Biochemist: What surface of the target does this nanobody cover?

Structural biologist: The target is the chemoreceptor glutamine deamidase CheD from Cytophagales, and the binder covers one face of a helix and the strands beside it. CDR2 and part of the framework lie against the helix, while CDR3 runs along the strands. Both the complexes and the binding outcomes drawn from them are computed predictions, not measurements.

Biochemist: Here are the sequences, numbered sequentially along each chain rather than by an antibody scheme.

Target: MRTHVLNIGEVKTDATPSIFTCFGLGSCIGLFVQDRATGISGGAHILLPEDVKANAKDGKCYNVKDALERLFMHFIRGGSTLDTLRAKFVGGANIITASGNVGEKNIRSVIDHLVAHRIFIAALDVGGSSSRTAHFHSCTSELRVRTAENNQYKIF

Starting binder: QVQLVESGGGLVQAGGSLRLSCAASGATISTFLMTWFRQAPGKEREFVAAVIGAGGTTTYLPSVKGRFTISRDNAKNTVYLQMSSLKPEDTAVYYCGGKDSSSPFSFNGGGYWGQGTQVTVSS

A model of the two together, with the target as the first chain:
Amino acid sequence: MRTHVLNIGEVKTDATPSIFTCFGLGSCIGLFVQDRATGISGGAHILLPEDVKANAKDGKCYNVKDALERLFMHFIRGGSTLDTLRAKFVGGANIITASGNVGEKNIRSVIDHLVAHRIFIAALDVGGSSSRTAHFHSCTSELRVRTAENNQYKIF
Amino acid sequence: QVQLVESGGGLVQAGGSLRLSCAASGATISTFLMTWFRQAPGKEREFVAAVIGAGGTTTYLPSVKGRFTISRDNAKNTVYLQMSSLKPEDTAVYYCGGKDSSSPFSFNGGGYWGQGTQVTVSS
């Protein structure tokens, strides 16, 4: 079974049973998308709340728009028609109580884009003030999340 | 224990308006992610609108944007969905959902959900 660790701006997909892992989700979002019709899954670690045009030549996808475009390309290449996609996502905490609400803006951006693409939002664990670690298990479709303060995983 | 109770549904002519209410008890919802979903006969449940956290950021299904407004009244511990320019396609049971910072949110028993209120838009 493969494990894909998703660093900030990384997008990975796999058509075989896999675990997609995001560590240290503060205001960032771990986004996991699955097409149960084809068995293809993918994940992204999103940093930015807005549609910032990425001129990043490093091949990274820092916002949800770029991450979803990359995911869709892989899903289509793997035979997906994109109409059976489901998503789970996690993060968007307010680690620092300063103004700006970066975590909330990230949550909004993810919801806006998932809904615009008609991707079913199956589960989410967002907000609060705690950093999270997330593991998405493609075989079971389980999203397992823990905080730094609690070693017990909650399963979504 | 947290309870969400929807009200304000009914039968309305196309082009009409309704305001749905979601009254919360057992917890203060001022910092919750609060949502409206709807389910039409024979269809899957569909996201409609959300108000996110204490900052009050909102988001909408594209087909209702500009016609529906979600709002939260913290003094009344209540979330509203103001619906205008209603279309027959808006006919559905509308569900209020809520998530505090510590609980998961899913349709399979995560988060807090009401029993729904019927909205019927006749042509």

Each trial mutates the best binder so far, the reference, and is compared with it. What about valine in place of Pro104?

Structural biologist: This CDR3 proline rests against the target's Phe156. The variant is superior by the score and becomes the reference. Valine keeps that contact and adds the target's Asp125 and Lys154, though the binder's Pro62 loses target Val115. A branched side chain probably fills this spot on the strands more fully.

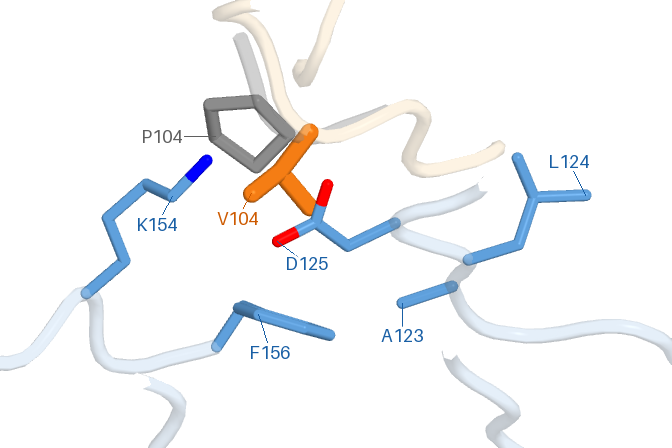
Valine in place of Pro104 near target Asp125, Lys154 and Phe156, with the old side chain gray, the new one orange and target residues blue. Dashes in these pictures mark polar contacts in a single prediction; the discussion ignores those that don't recur across predictions.

Biochemist: And tyrosine in place of Gly53, with isoleucine in place of Thr59?

Structural biologist: Both are in CDR2. Gly53 grazes target Glu104, while Thr59 lies against target Ile111 and hydrogen-bonds to Asp112. By the model, this variant is far less likely to bind. No reliable pose emerges, so crowding by tyrosine and loss of the threonine hydroxyl are only possible explanations.

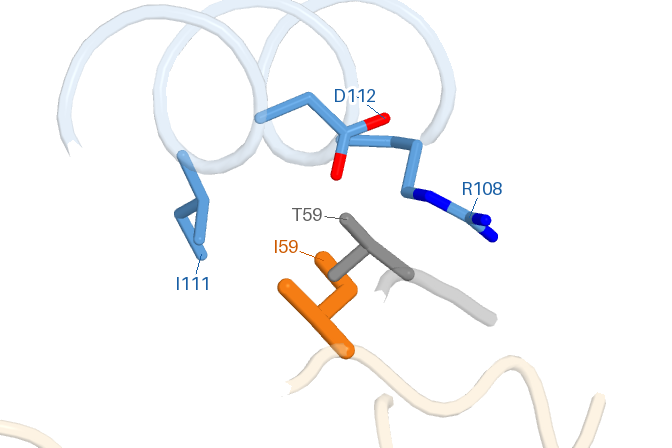
Isoleucine in place of Thr59, with target Arg108, Ile111 and Asp112.

Biochemist: How does glutamine in place of Lys99 fare?

Structural biologist: This CDR3 lysine lies along target Leu124, Asp125 and Val126. It forms a salt bridge with Asp125 and a hydrogen bond to the Val126 backbone, but sits near the target's similarly charged Arg132. The variant is far inferior by the score. Only the backbone hydrogen bond survives, suggesting that the charge pairing and packing matter in this version of the loop.

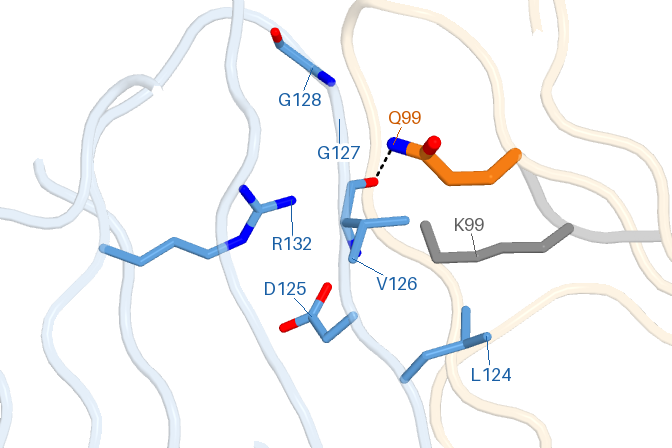
Glutamine in place of Lys99, with target Leu124, Asp125, Val126 and Arg132.

Biochemist: Leucine in place of Ser106?

Structural biologist: That CDR3 serine only brushes target Ala122 and Ala123. Leucine makes binding less likely, by the model. It settles against Ala123, and the binder's Leu33 reaches target Leu124, but the binder's Lys99 stops packing against Val126. The extra bulk may shift the loop at a cost to its neighbours.

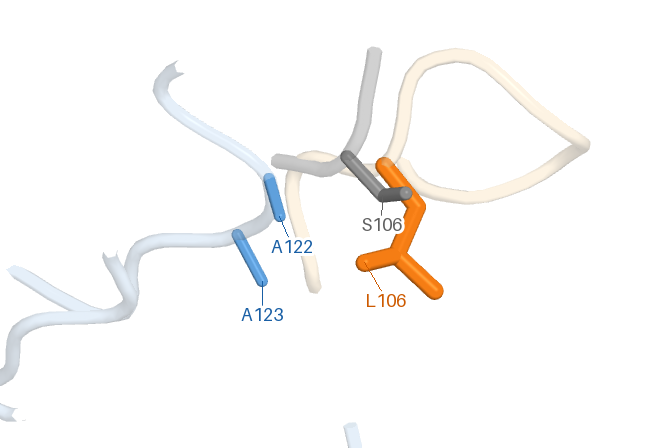
Leucine in place of Ser106, with target Ala122 and Ala123.

Biochemist: What about leucine in place of Phe105?

Structural biologist: Phe105, in CDR3, leans on target Leu124, and their backbones share a hydrogen bond. This variant is far superior by the score and takes over as the reference. Leucine keeps both interactions, while the binder's Lys99 loses its salt bridge and its packing against target Asp125 and Val126. The contacts don't explain the gain, although a smaller hydrophobic side chain may fit more easily.

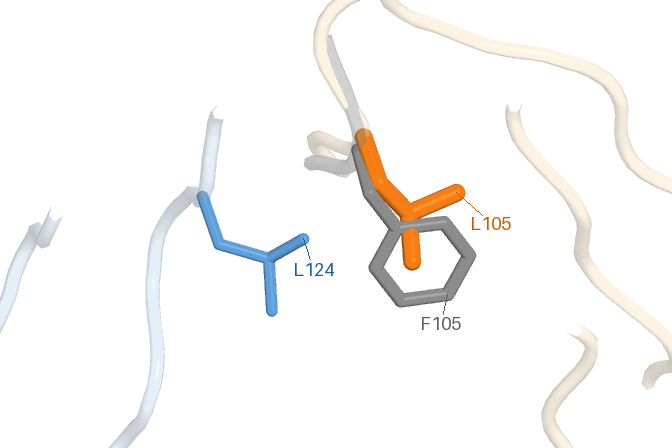
Leucine in place of Phe105, with target Leu124.

Biochemist: Serine in place of Val104, plus isoleucine in place of Leu105?

Structural biologist: The valine touches target Asp125, Lys154 and Phe156, and the leucine has its side-chain and backbone contacts with Leu124. The model makes this pair much less likely to bind, with no dependable pose. Serine offers less nonpolar surface and isoleucine branches closer to the backbone, so either could unsettle the loop.

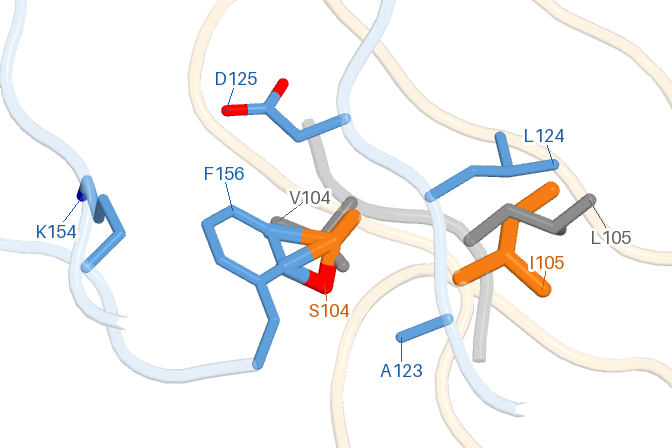
Serine in place of Val104 and isoleucine in place of Leu105, with target Leu124, Asp125, Lys154 and Phe156.

Biochemist: And leucine in place of Gly55?

Structural biologist: In the reference, this CDR2 glycine makes only faint contact with target Glu104. The two designs are about level by the score, so glycine stays. Leucine lies against target Asn101 and Glu104, with a backbone hydrogen bond to the latter. Burying nonpolar atoms against these polar residues probably gains little.

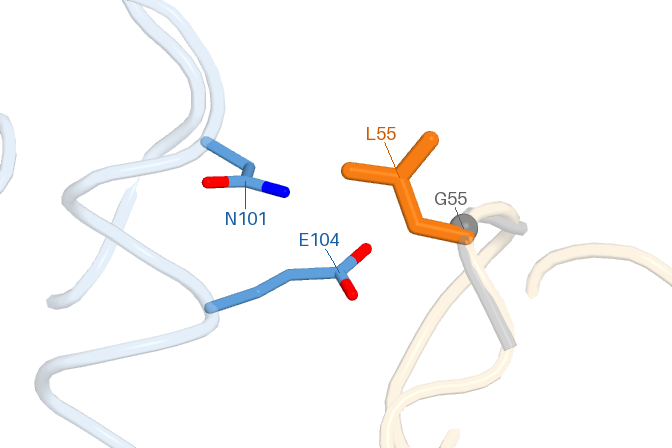
Leucine in place of Gly55, with target Asn101 and Glu104.

Biochemist: Threonine in place of Ser102?

Structural biologist: This CDR3 serine hydrogen-bonds through its backbone to target Lys154. Binding is about as likely as before, by the model, and the reference stands. Threonine makes the same bond, which presumably gets no help from an extra methyl group.

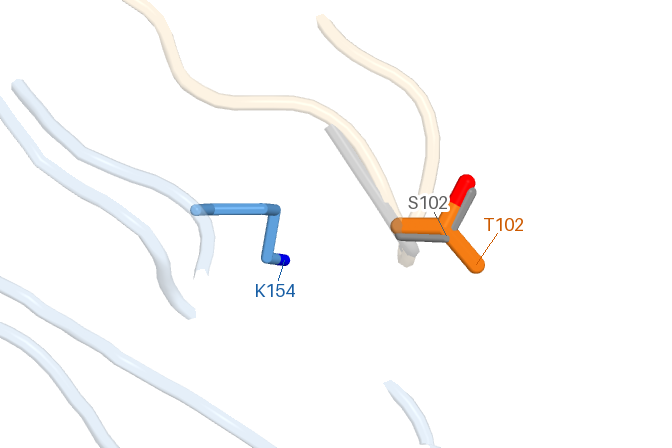
Threonine in place of Ser102, with target Lys154.

Biochemist: What happens with histidine in place of Gly53 and isoleucine in place of Thr59?

Structural biologist: Gly53 still skims target Glu104, and Thr59 holds Ile111 and Asp112. By the score, the combination is inferior. Histidine packs against Glu104, isoleucine meets target Arg108 and Ile111, and the binder's framework Glu44 gains contact with target Phe120 and a salt bridge to Arg86. However, the Asp112 hydrogen bond disappears. That loss could account for both setbacks involving this isoleucine, but Gly53 is also replaced each time.

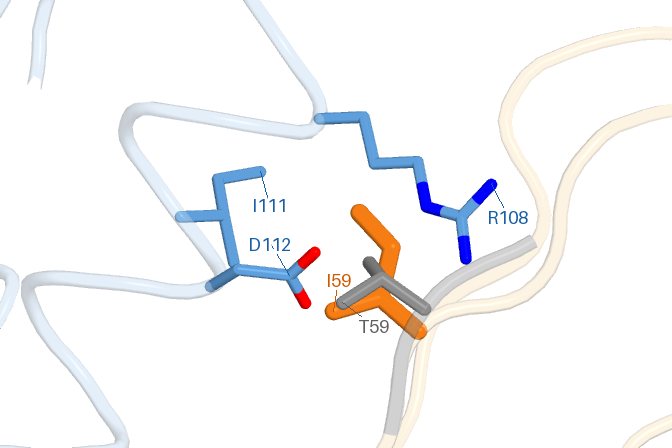
Isoleucine in place of Thr59, with target Arg108, Ile111 and Asp112.

Biochemist: Tyrosine in place of Ile52, together with asparagine in place of Gly56?

Structural biologist: Within CDR2, Ile52 nestles against target Glu104, Ile107 and Arg108, whereas Gly56 hardly reaches Glu104. The result is far less likely to bind, by the model. Tyrosine keeps Ile107 and Arg108 and hydrogen-bonds to the Arg108 backbone, but loses Glu104. Asparagine finds no stable partner. The ring may fit the helix poorly, or the turn may need glycine's flexibility.

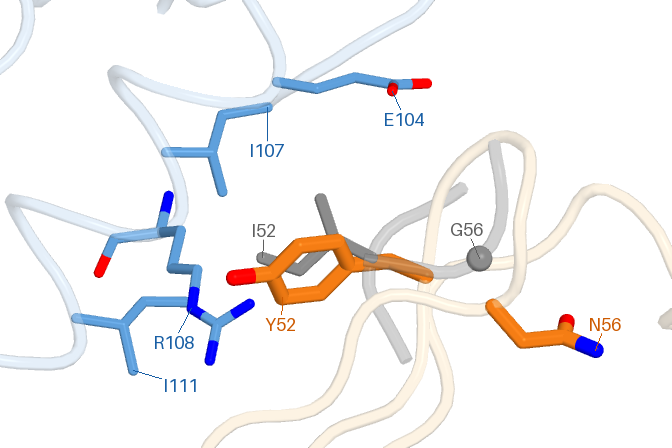
Tyrosine in place of Ile52 and asparagine in place of Gly56, with target Glu104, Ile107, Arg108 and Ile111.

Biochemist: And tyrosine in place of Gly56, on its own?

Structural biologist: Only that faint contact with target Glu104 is at stake. The score is essentially unchanged, and so is the reference. Tyrosine makes no lasting contact with the target and probably faces solvent. Since glycine seems dispensable here, replacing Ile52 is the likelier cause of the previous setback, though that isn't isolated.

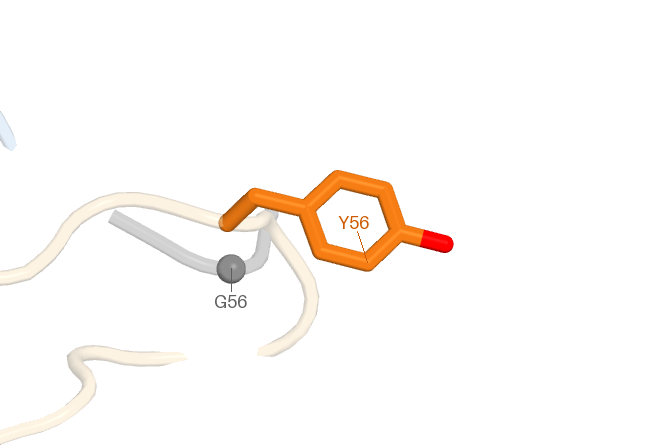
Tyrosine in place of Gly56, with no target residue near enough to draw.

Biochemist: How about glutamine in place of Lys99 with valine in place of Phe107?

Structural biologist: Lys99 now touches target Leu124 and hydrogen-bonds to the Val126 backbone, still near Arg132 but without its salt bridge. Phe107, also in CDR3, rests on target Phe120. The pair is more likely to bind, by the model, and becomes the reference.

Glutamine lies along target Leu124, Asp125 and Val126, hydrogen-bonding to Asp125 and the Val126 backbone. Valine touches target Phe120 and Ala122 and forms a backbone-to-backbone hydrogen bond with Ala122. The binder's Leu33 gains target Leu124 and Val126, and its Glu44 pairs with Arg86, while its Thr57, Ser102 and Ser106 each lose a contact.

Unlike in the earlier glutamine trial, there is no salt bridge to sacrifice, so removing the charge near Arg132 may now help. Valine may also let the backbones approach more closely. Neither mutation can take the credit alone.

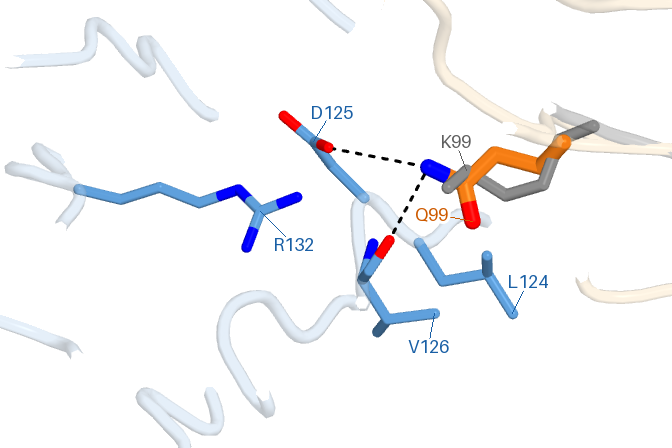
Glutamine in place of Lys99, with target Leu124, Asp125, Val126 and Arg132.

Biochemist: Asparagine in place of Ser102?

Structural biologist: The serine now makes just a glancing contact with target Lys154. The model finds binding neither more nor less likely to any clear degree, and serine stays. Asparagine is equally marginal there. As with threonine, the side chain appears to contribute little.

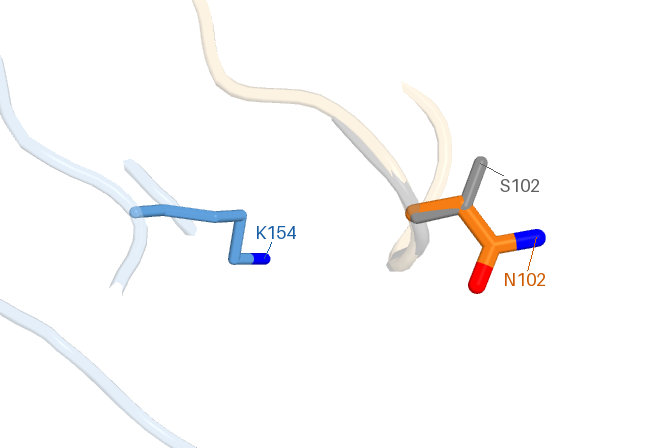
Asparagine in place of Ser102, with target Lys154.

Biochemist: What about glycine in place of Leu105?

Structural biologist: Leucine still packs against target Leu124 and hydrogen-bonds with it, backbone to backbone. Glycine is inferior by the score, by a wide margin, and gives no trustworthy pose. It could in principle make the same bond, so the lost packing or added flexibility is probably responsible.

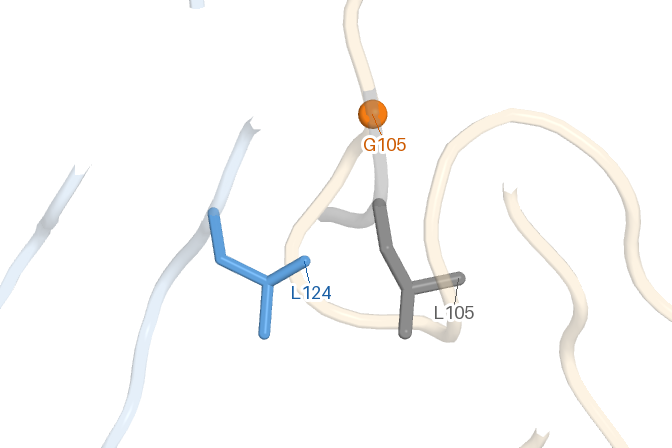
Glycine in place of Leu105, laid onto the earlier design's pose beside target Leu124.

Biochemist: Proline in place of Ile52, with threonine in place of Val104?

Structural biologist: Ile52 meets the target helix at Glu104, Ile107 and Arg108, and Val104 meets the strands at Asp125, Lys154 and Phe156. Binding becomes much less likely, by the model, and no convincing pose is found. Proline could distort CDR2, and threonine puts a hydroxyl where a methyl packed, but their effects can't be separated.

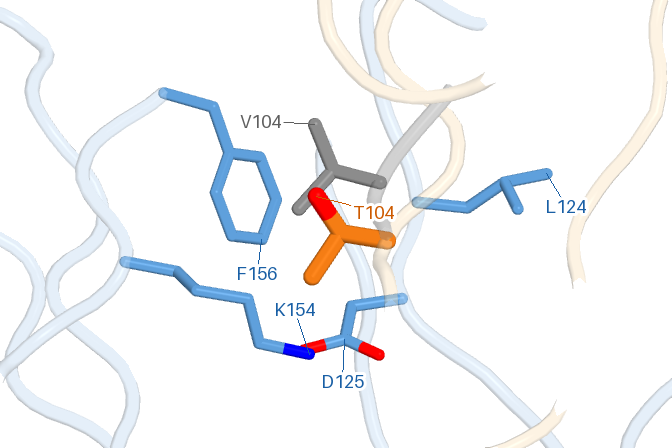
Threonine in place of Val104, laid onto the earlier design's pose near target Asp125, Lys154 and Phe156.

Biochemist: And tryptophan in place of Thr57?

Structural biologist: This CDR2 threonine leans against target Arg108. By the score the variant roughly ties with the reference, which is retained. Tryptophan touches both Arg108 and the target's Lys105, but these flexible, probably exposed side chains may offer little reward for a larger ring.

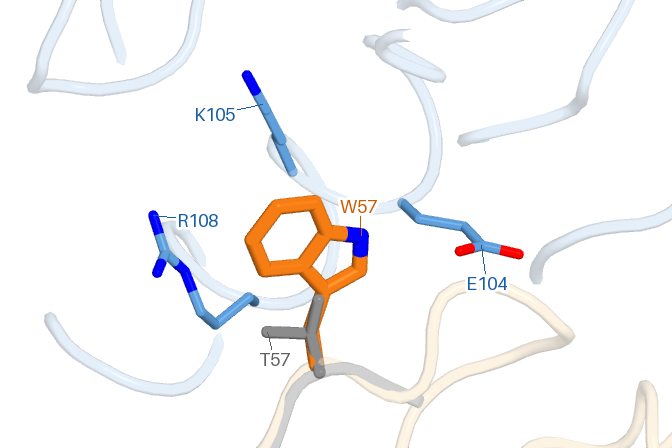
Tryptophan in place of Thr57, with target Glu104, Lys105 and Arg108.

Biochemist: Which design is best overall?

Structural biologist: The one carrying Gln99, Val104, Leu105 and Val107, all in CDR3. It is far superior to the start by the score, and its interface is predicted with confidence.

Final binder: QVQLVESGGGLVQAGGSLRLSCAASGATISTFLMTWFRQAPGKEREFVAAVIGAGGTTTYLPSVKGRFTISRDNAKNTVYLQMSSLKPEDTAVYYCGGQDSSSVLSVNGGGYWGQGTQVTVSS

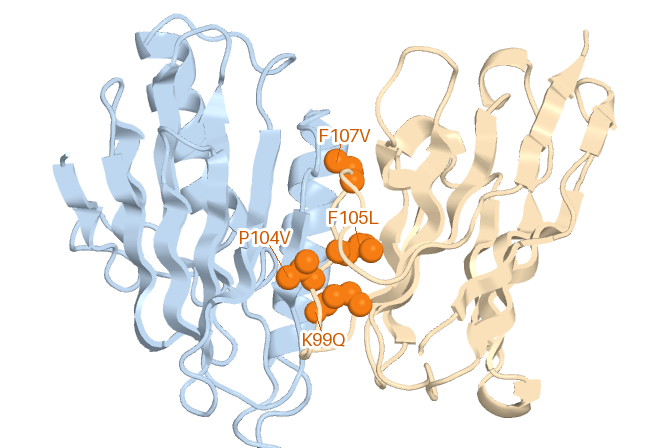
The final complex, with the target pale blue, the binder pale orange and the side chains that differ from the start as orange spheres.

Biochemist: So what does this target want from a binder?

Structural biologist: Along the strands, the predictions favor medium-sized aliphatic side chains: binder Val104 against target Phe156, and Leu105 against Leu124, supported by a backbone hydrogen bond. They also favor binder Val107 beside target Phe120 and Ala122 together with Gln99 beside Asp125, though lysine is preferred at 99 in the loop where it forms a salt bridge.

On the helix, they favor keeping binder Ile52 against target Ile107 and Arg108, and Thr59 with its hydroxyl toward Asp112, although that evidence comes from paired mutations. The framework's Phe47 covers target Ile111 and Val115.

They argue against glycine at binder position 105 and leucine at 106 and, less certainly, against polar residues at 104 or rings at 52 and 53. Larger side chains at 55, 56, 57 and 102 bring no predicted gain, even when they add contacts.